# Reading an antibody interface one side chain at a time

The target was a DUF4326 domain-containing protein from Streptomyces: MTSPPARVQRARIKGQPGMPPGAVYVGRPTRWGSPFTVAGAIDNGYAETPEQARAVCTTVFRSWLRGNRDWWMGPKADATRERILAGLPELRGRDLACWCPLPAEGETDHCHAAVLLEIANQPDKQA

The starting binder was this antibody Fv: VH: QVQLVQSGAEVKKPGASVKVSCKAFGYTFTDYNMHWVRQAPGQGLEWVGWIIIKEDRTYYAQKFQGRVTMTRDTSISTAYMELSRLRSDDTAVYYCARVLRLFRAAAIWGQGTMVTVSS VL: DIQMTQSPSSVSASVGDRVTIACRASESIGNQLNWYQQRPGKAPQLLIYAASTLESGVPSRFSGSGSGTDFTLTINSLQPEDFATYYCQQYLLAPLTFGGGTKLEIK

Every structure and binding effect described here was predicted by computer, not measured.

## The heavy chain's third loop

The first step, H:R104->N, ranked far lower than the start, which remained the current lead. (H: and L: mark the binder's heavy and light chains, each numbered sequentially; target residues have no prefix.) The arginine had formed a salt bridge with D70, while the asparagine variant could not be placed confidently on the target. Asparagine is shorter and neutral, so losing that charge pairing was a likely cause.

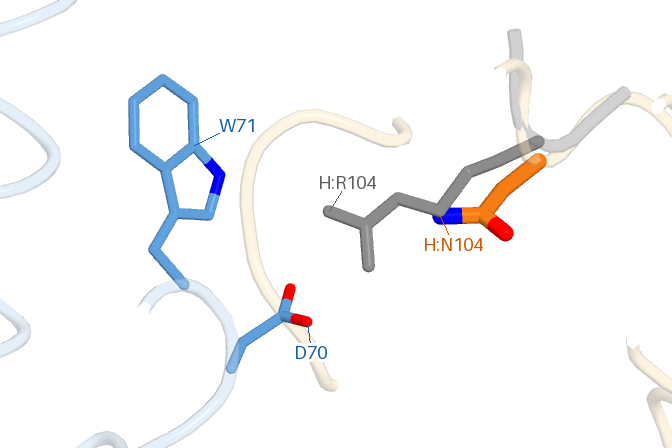
H:R104->N laid onto the earlier pose near D70 and W71, with the old side chain gray, the new one orange and target residues blue. Here and below, any dashes link polar atoms that lie close in one sampled model; only those that persist from model to model count as bonds in the text.

## The light chain's first and third loops

L:N31->D was predicted to impair binding severely. The asparagine had only grazed Y46 and E48, yet the swap left no reliable model of the complex. A new negative charge near the acidic E48 may have been repulsive.

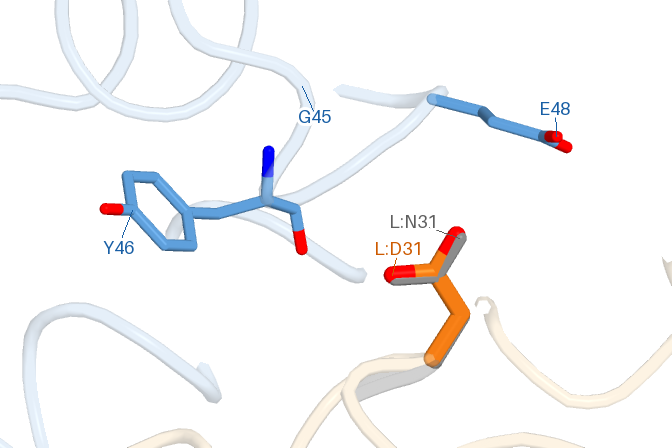
L:N31->D overlaid on the earlier pose, beside G45, Y46 and E48.

The predicted effect of L:L92->N was strongly negative. The leucine had rested against V56, T59 and V60 on a target helix, with a backbone hydrogen bond to W71. No dependable binding mode emerged for asparagine, whose polar amide probably suited this largely nonpolar patch poorly.

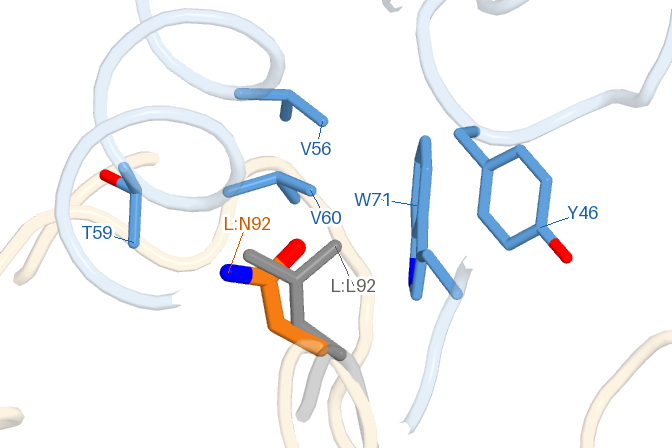
L:L92->N superimposed on the earlier pose, among Y46, V56, T59, V60 and W71.

L:L92->M also ranked far lower, with the binder's placement again uncertain. Methionine is hydrophobic but longer and unbranched, which suggested that the contacts with V56, T59 and V60 depended on leucine's shape as well as its greasiness.

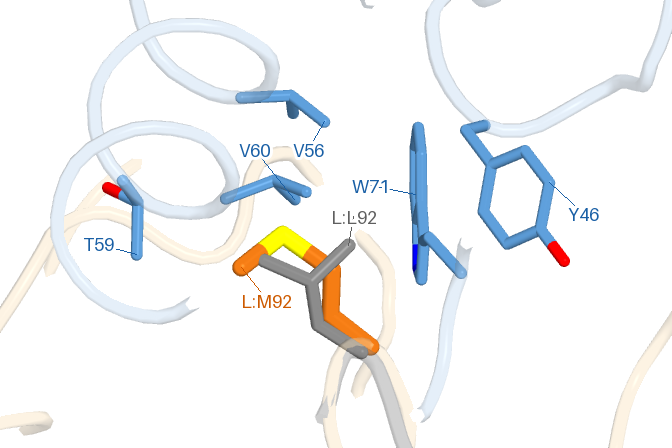
L:L92->M with target residues Y46, V56, T59, V60 and W71.

The next step paired L:Q32->K with L:L92->F and was computed to be highly unfavorable. The glutamine had hydrogen-bonded to the G45 backbone and leaned on Y46, while the leucine had covered the helix. A rigid phenyl ring may have crowded that patch, but the new contacts were too uncertain to read, and neither swap could be blamed alone.

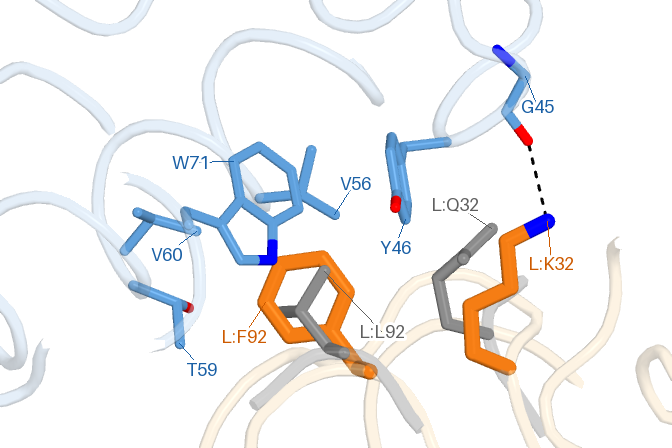
L:Q32->K and L:L92->F near G45, Y46, V56, T59, V60 and W71.

## Around D70 and the neighboring helix

H:R104->Y was expected to hurt considerably. The salt bridge to D70 was no longer possible, and no convincing arrangement of the complex appeared. Tyrosine offers bulk and a hydroxyl but, like asparagine, no positive charge, which pointed to the ionic pairing as arginine's contribution.

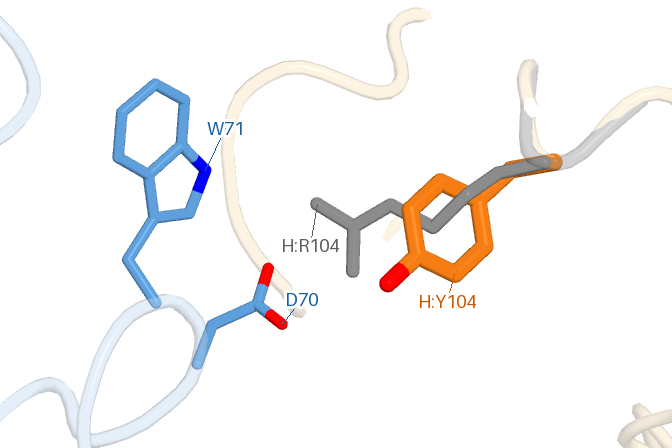
H:R104->Y placed on the earlier pose, next to D70 and W71.

L:L93->I ranked lower, so the start was still the current lead. Leucine had contacted T59 and V60; isoleucine kept both and reached S63 too. These contacts did not explain the drop, though isoleucine's branching close to the backbone might have strained the loop.

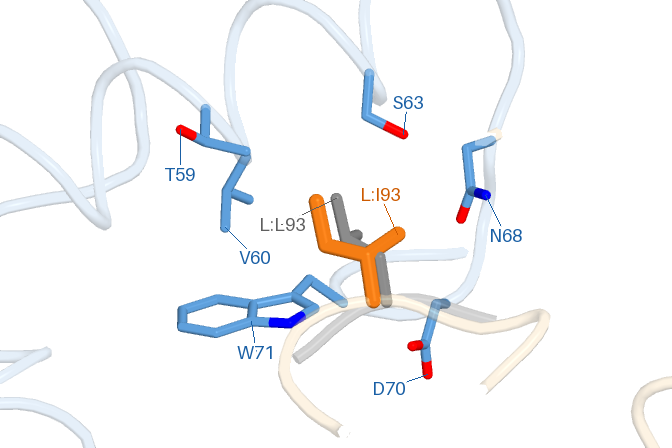
L:L93->I surrounded by T59, V60, S63, N68, D70 and W71.

## Along the helix from Q52 to T59

L:G30->V was predicted to improve binding, and this variant became the current lead. Glycine, having no side chain, had scarcely reached V56, whereas valine settled against Q52, A55 and V56. Elsewhere, L:E27 lost its contact with T59 and its salt bridge to R62, and L:Q32 stopped packing against Y46. Covering more of the helix apparently outweighed those losses.

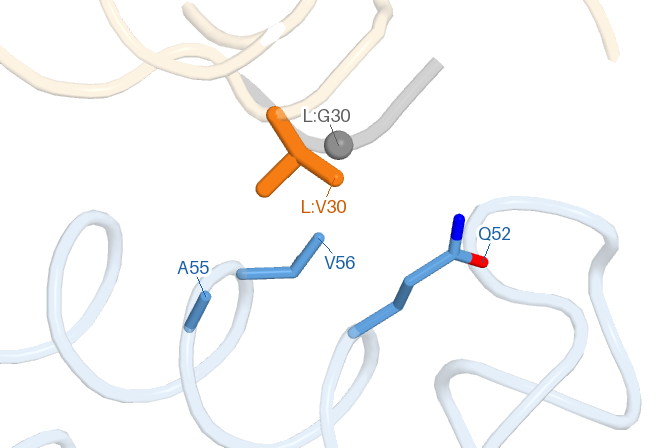
L:G30->V facing Q52, A55 and V56.

Together, H:F103->K and L:S28->M were computed to be favorable, and both were carried forward. The phenylalanine had only brushed G45, and the lysine found no consistent partner in this model. Methionine retained serine's backbone hydrogen bond to T59 and added packing against A55 and H110, while L:Q32 regained Y46. Methionine's longer nonpolar reach was a plausible contributor, but this step could not separate the swaps.

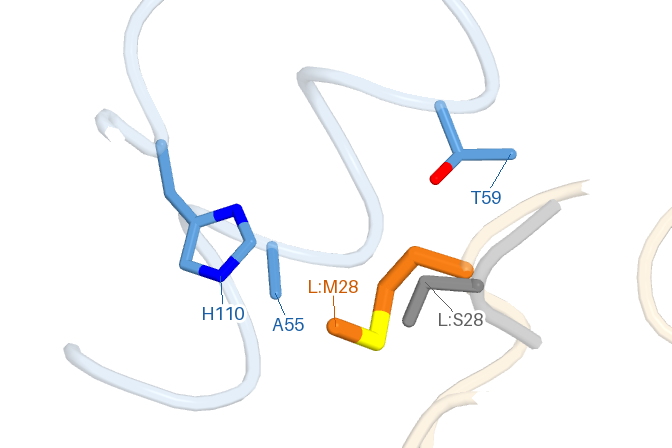
L:S28->M alongside A55, T59 and H110.

## Beside Y46

L:Q32->S ranked higher and joined the current lead. Glutamine had lain against Y46, which the smaller serine hardly reached. However, L:Y91 now packed against Y46, and H:Y59 gained contact with M73. Trimming the side chain may have let other residues seat more closely.

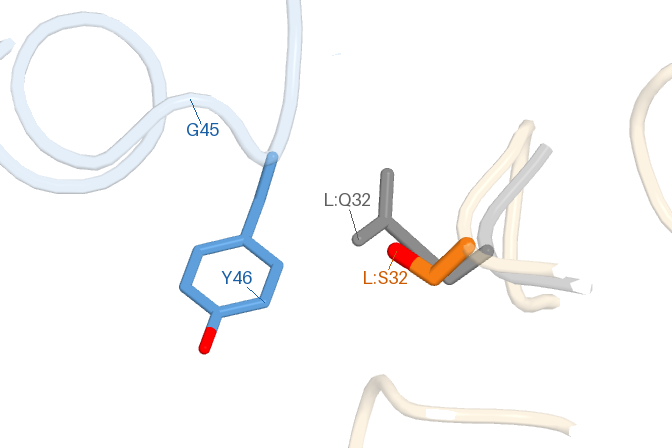
L:Q32->S next to G45 and Y46.

## The heavy chain's second loop

The predicted effect of H:W50->Y was neutral, so tryptophan stayed. Its ring had rested on D70, whereas tyrosine made a hydrogen bond to that residue, and H:Y59 lost contact with M73. The polar gain and the packing losses may have roughly canceled.

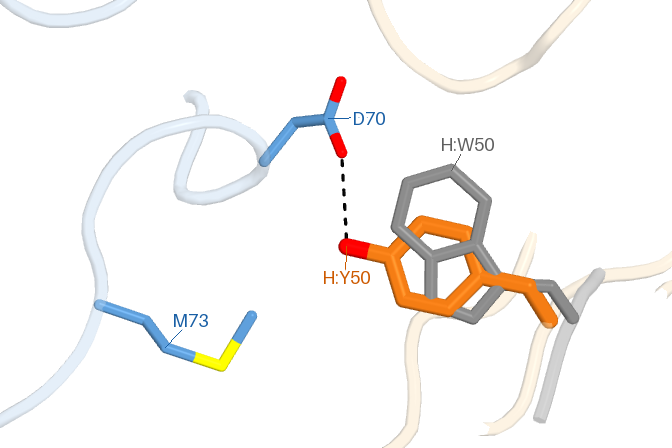
H:W50->Y with D70 and M73.

H:W50->H ranked about level with the current lead and was not kept either. The smaller ring only skimmed D70, while H:Y59 let go of M73 and L:L93 of T59. Tryptophan's packing against D70 therefore seemed dispensable.

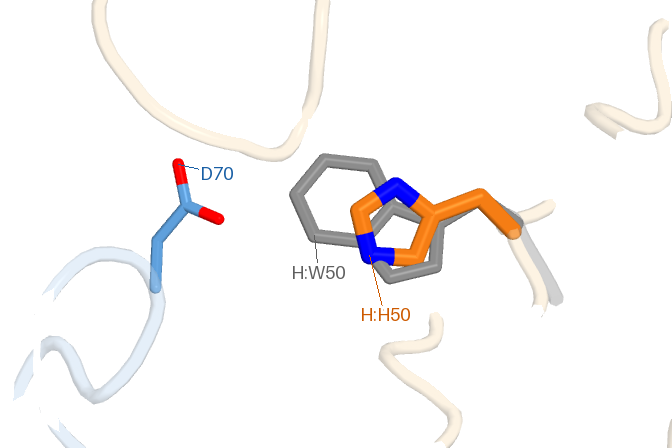
H:W50->H beside D70.

## Across the site, from Y46 to D70

L:S32->K was expected to hurt, and serine was retained. Where serine had made only glancing contact, lysine packed against Y46 and hydrogen-bonded to its backbone. H:L102 also gained Y46 and L:V30 gained A55, but L:Y91 lost Y46, L:M28 lost A55 and L:L93 lost S63. Like glutamine, the long lysine may have made its own contacts at its neighbors' expense.

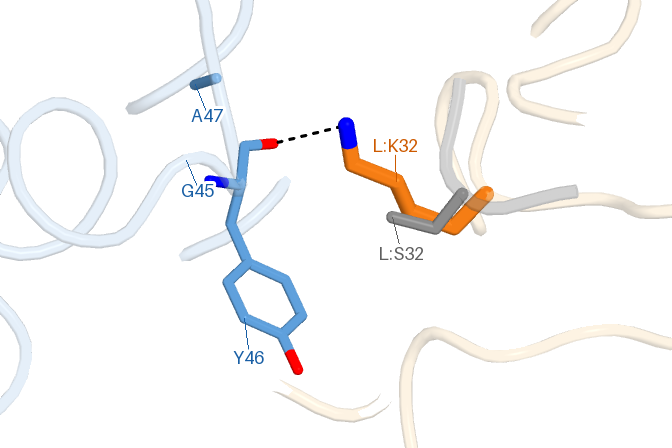
L:S32->K near G45, Y46 and A47.

L:L92->R was computed to be very unfavorable. In the current lead, leucine nestled among Y46, V56, T59 and V60; with arginine, the binder had no well-defined position. Burying a long, charged side chain there was probably costly, consistent with the poor showing of every other replacement for this leucine.

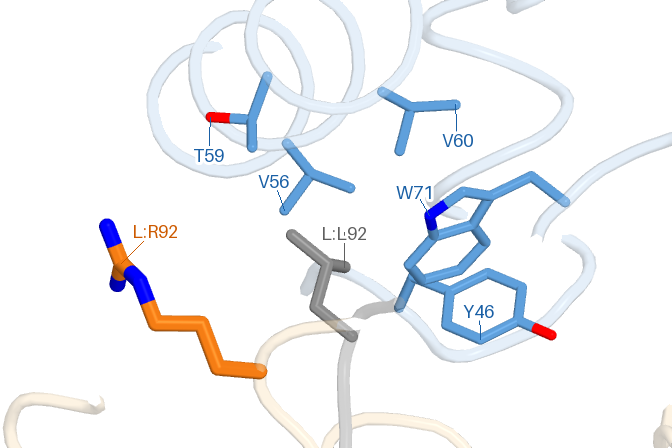
L:L92->R amid Y46, V56, T59, V60 and W71.

H:W50->R left predicted binding essentially unchanged and was not adopted. Arginine replaced ring packing against D70 with a salt bridge, and H:Y59 again lost M73. With H:R104 already paired to D70, another positive charge may have had little to add.

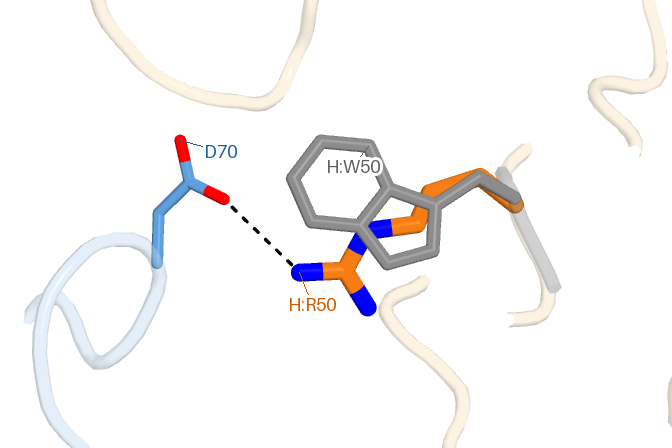
H:W50->R facing D70.

Combining L:V30->N with L:S32->W had a strongly negative predicted effect, leaving the current lead in place. Asparagine kept valine's contacts with Q52 and V56 and added a hydrogen bond to the Q52 backbone. Tryptophan, unlike serine, packed against Y46 and bonded to its backbone. L:L93 gained D70, but L:Y91 lost Y46, L:L92 lost T59 and H:Y59 lost M73. Bulk beside Y46, polarity against the helix, or both could have been responsible.

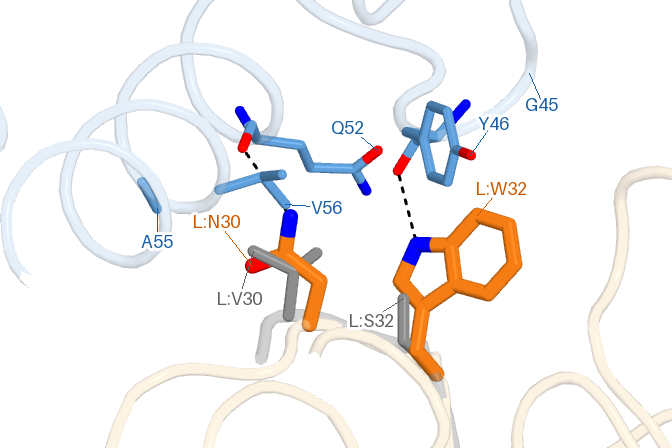
L:V30->N and L:S32->W with G45, Y46, Q52, A55 and V56.

## The whole interface

The best design of the series carried L:S28->M, L:G30->V, L:Q32->S and H:F103->K, and ranked far higher than the start: VH: QVQLVQSGAEVKKPGASVKVSCKAFGYTFTDYNMHWVRQAPGQGLEWVGWIIIKEDRTYYAQKFQGRVTMTRDTSISTAYMELSRLRSDDTAVYYCARVLRLKRAAAIWGQGTMVTVSS VL: DIQMTQSPSSVSASVGDRVTIACRASEMIVNSLNWYQQRPGKAPQLLIYAASTLESGVPSRFSGSGSGTDFTLTINSLQPEDFATYYCQQYLLAPLTFGGGTKLEIK

In its confidently modeled complex, the light chain covered the target helix while both chains met the loop around D70. L:E27 formed salt bridges with R62 and R66, and H:R104 hydrogen-bonded to Y46 as well as pairing with D70. H:K103, without a steady partner when introduced, now bonded to the G45 backbone.

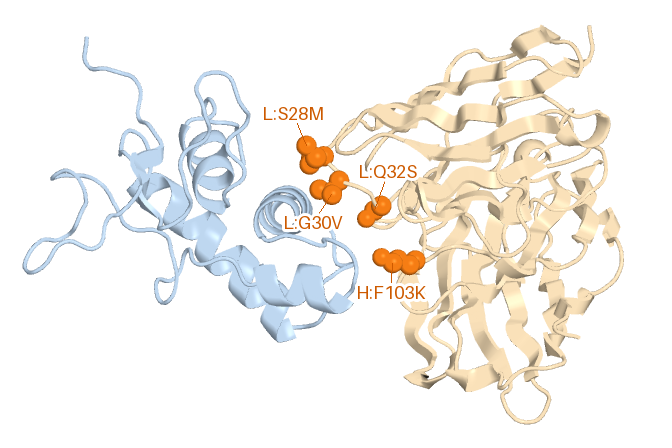
The whole final complex, with the target pale blue, the binder pale orange and side chains that differ from the start as orange spheres.

## What this target wants from a binder

The predictions favored leucine at L:92, against Y46, V56, T59 and V60, and arginine at H:104, paired with D70. Every variant that replaced either ranked far lower. Leucine was also preferred over isoleucine at L:93, next to the backbone hydrogen bonds from L:A94 to N68 and D70.

Around that core, they favored nonpolar coverage of the helix, with valine at L:30 and possibly methionine at L:28, which was tested only alongside H:F103->K. At L:32 they preferred a small serine, apparently leaving room for L:Y91 to meet Y46. H:50 was permissive, accepting tryptophan, tyrosine, histidine or arginine about equally.

The predictions argued against an acidic residue at L:31 near E48, a long or bulky one at L:32, a neutral one at H:104, and even the conservative methionine at L:92. Added hydrogen bonds and salt bridges did not reliably improve predicted binding, particularly when existing packing was lost along the way.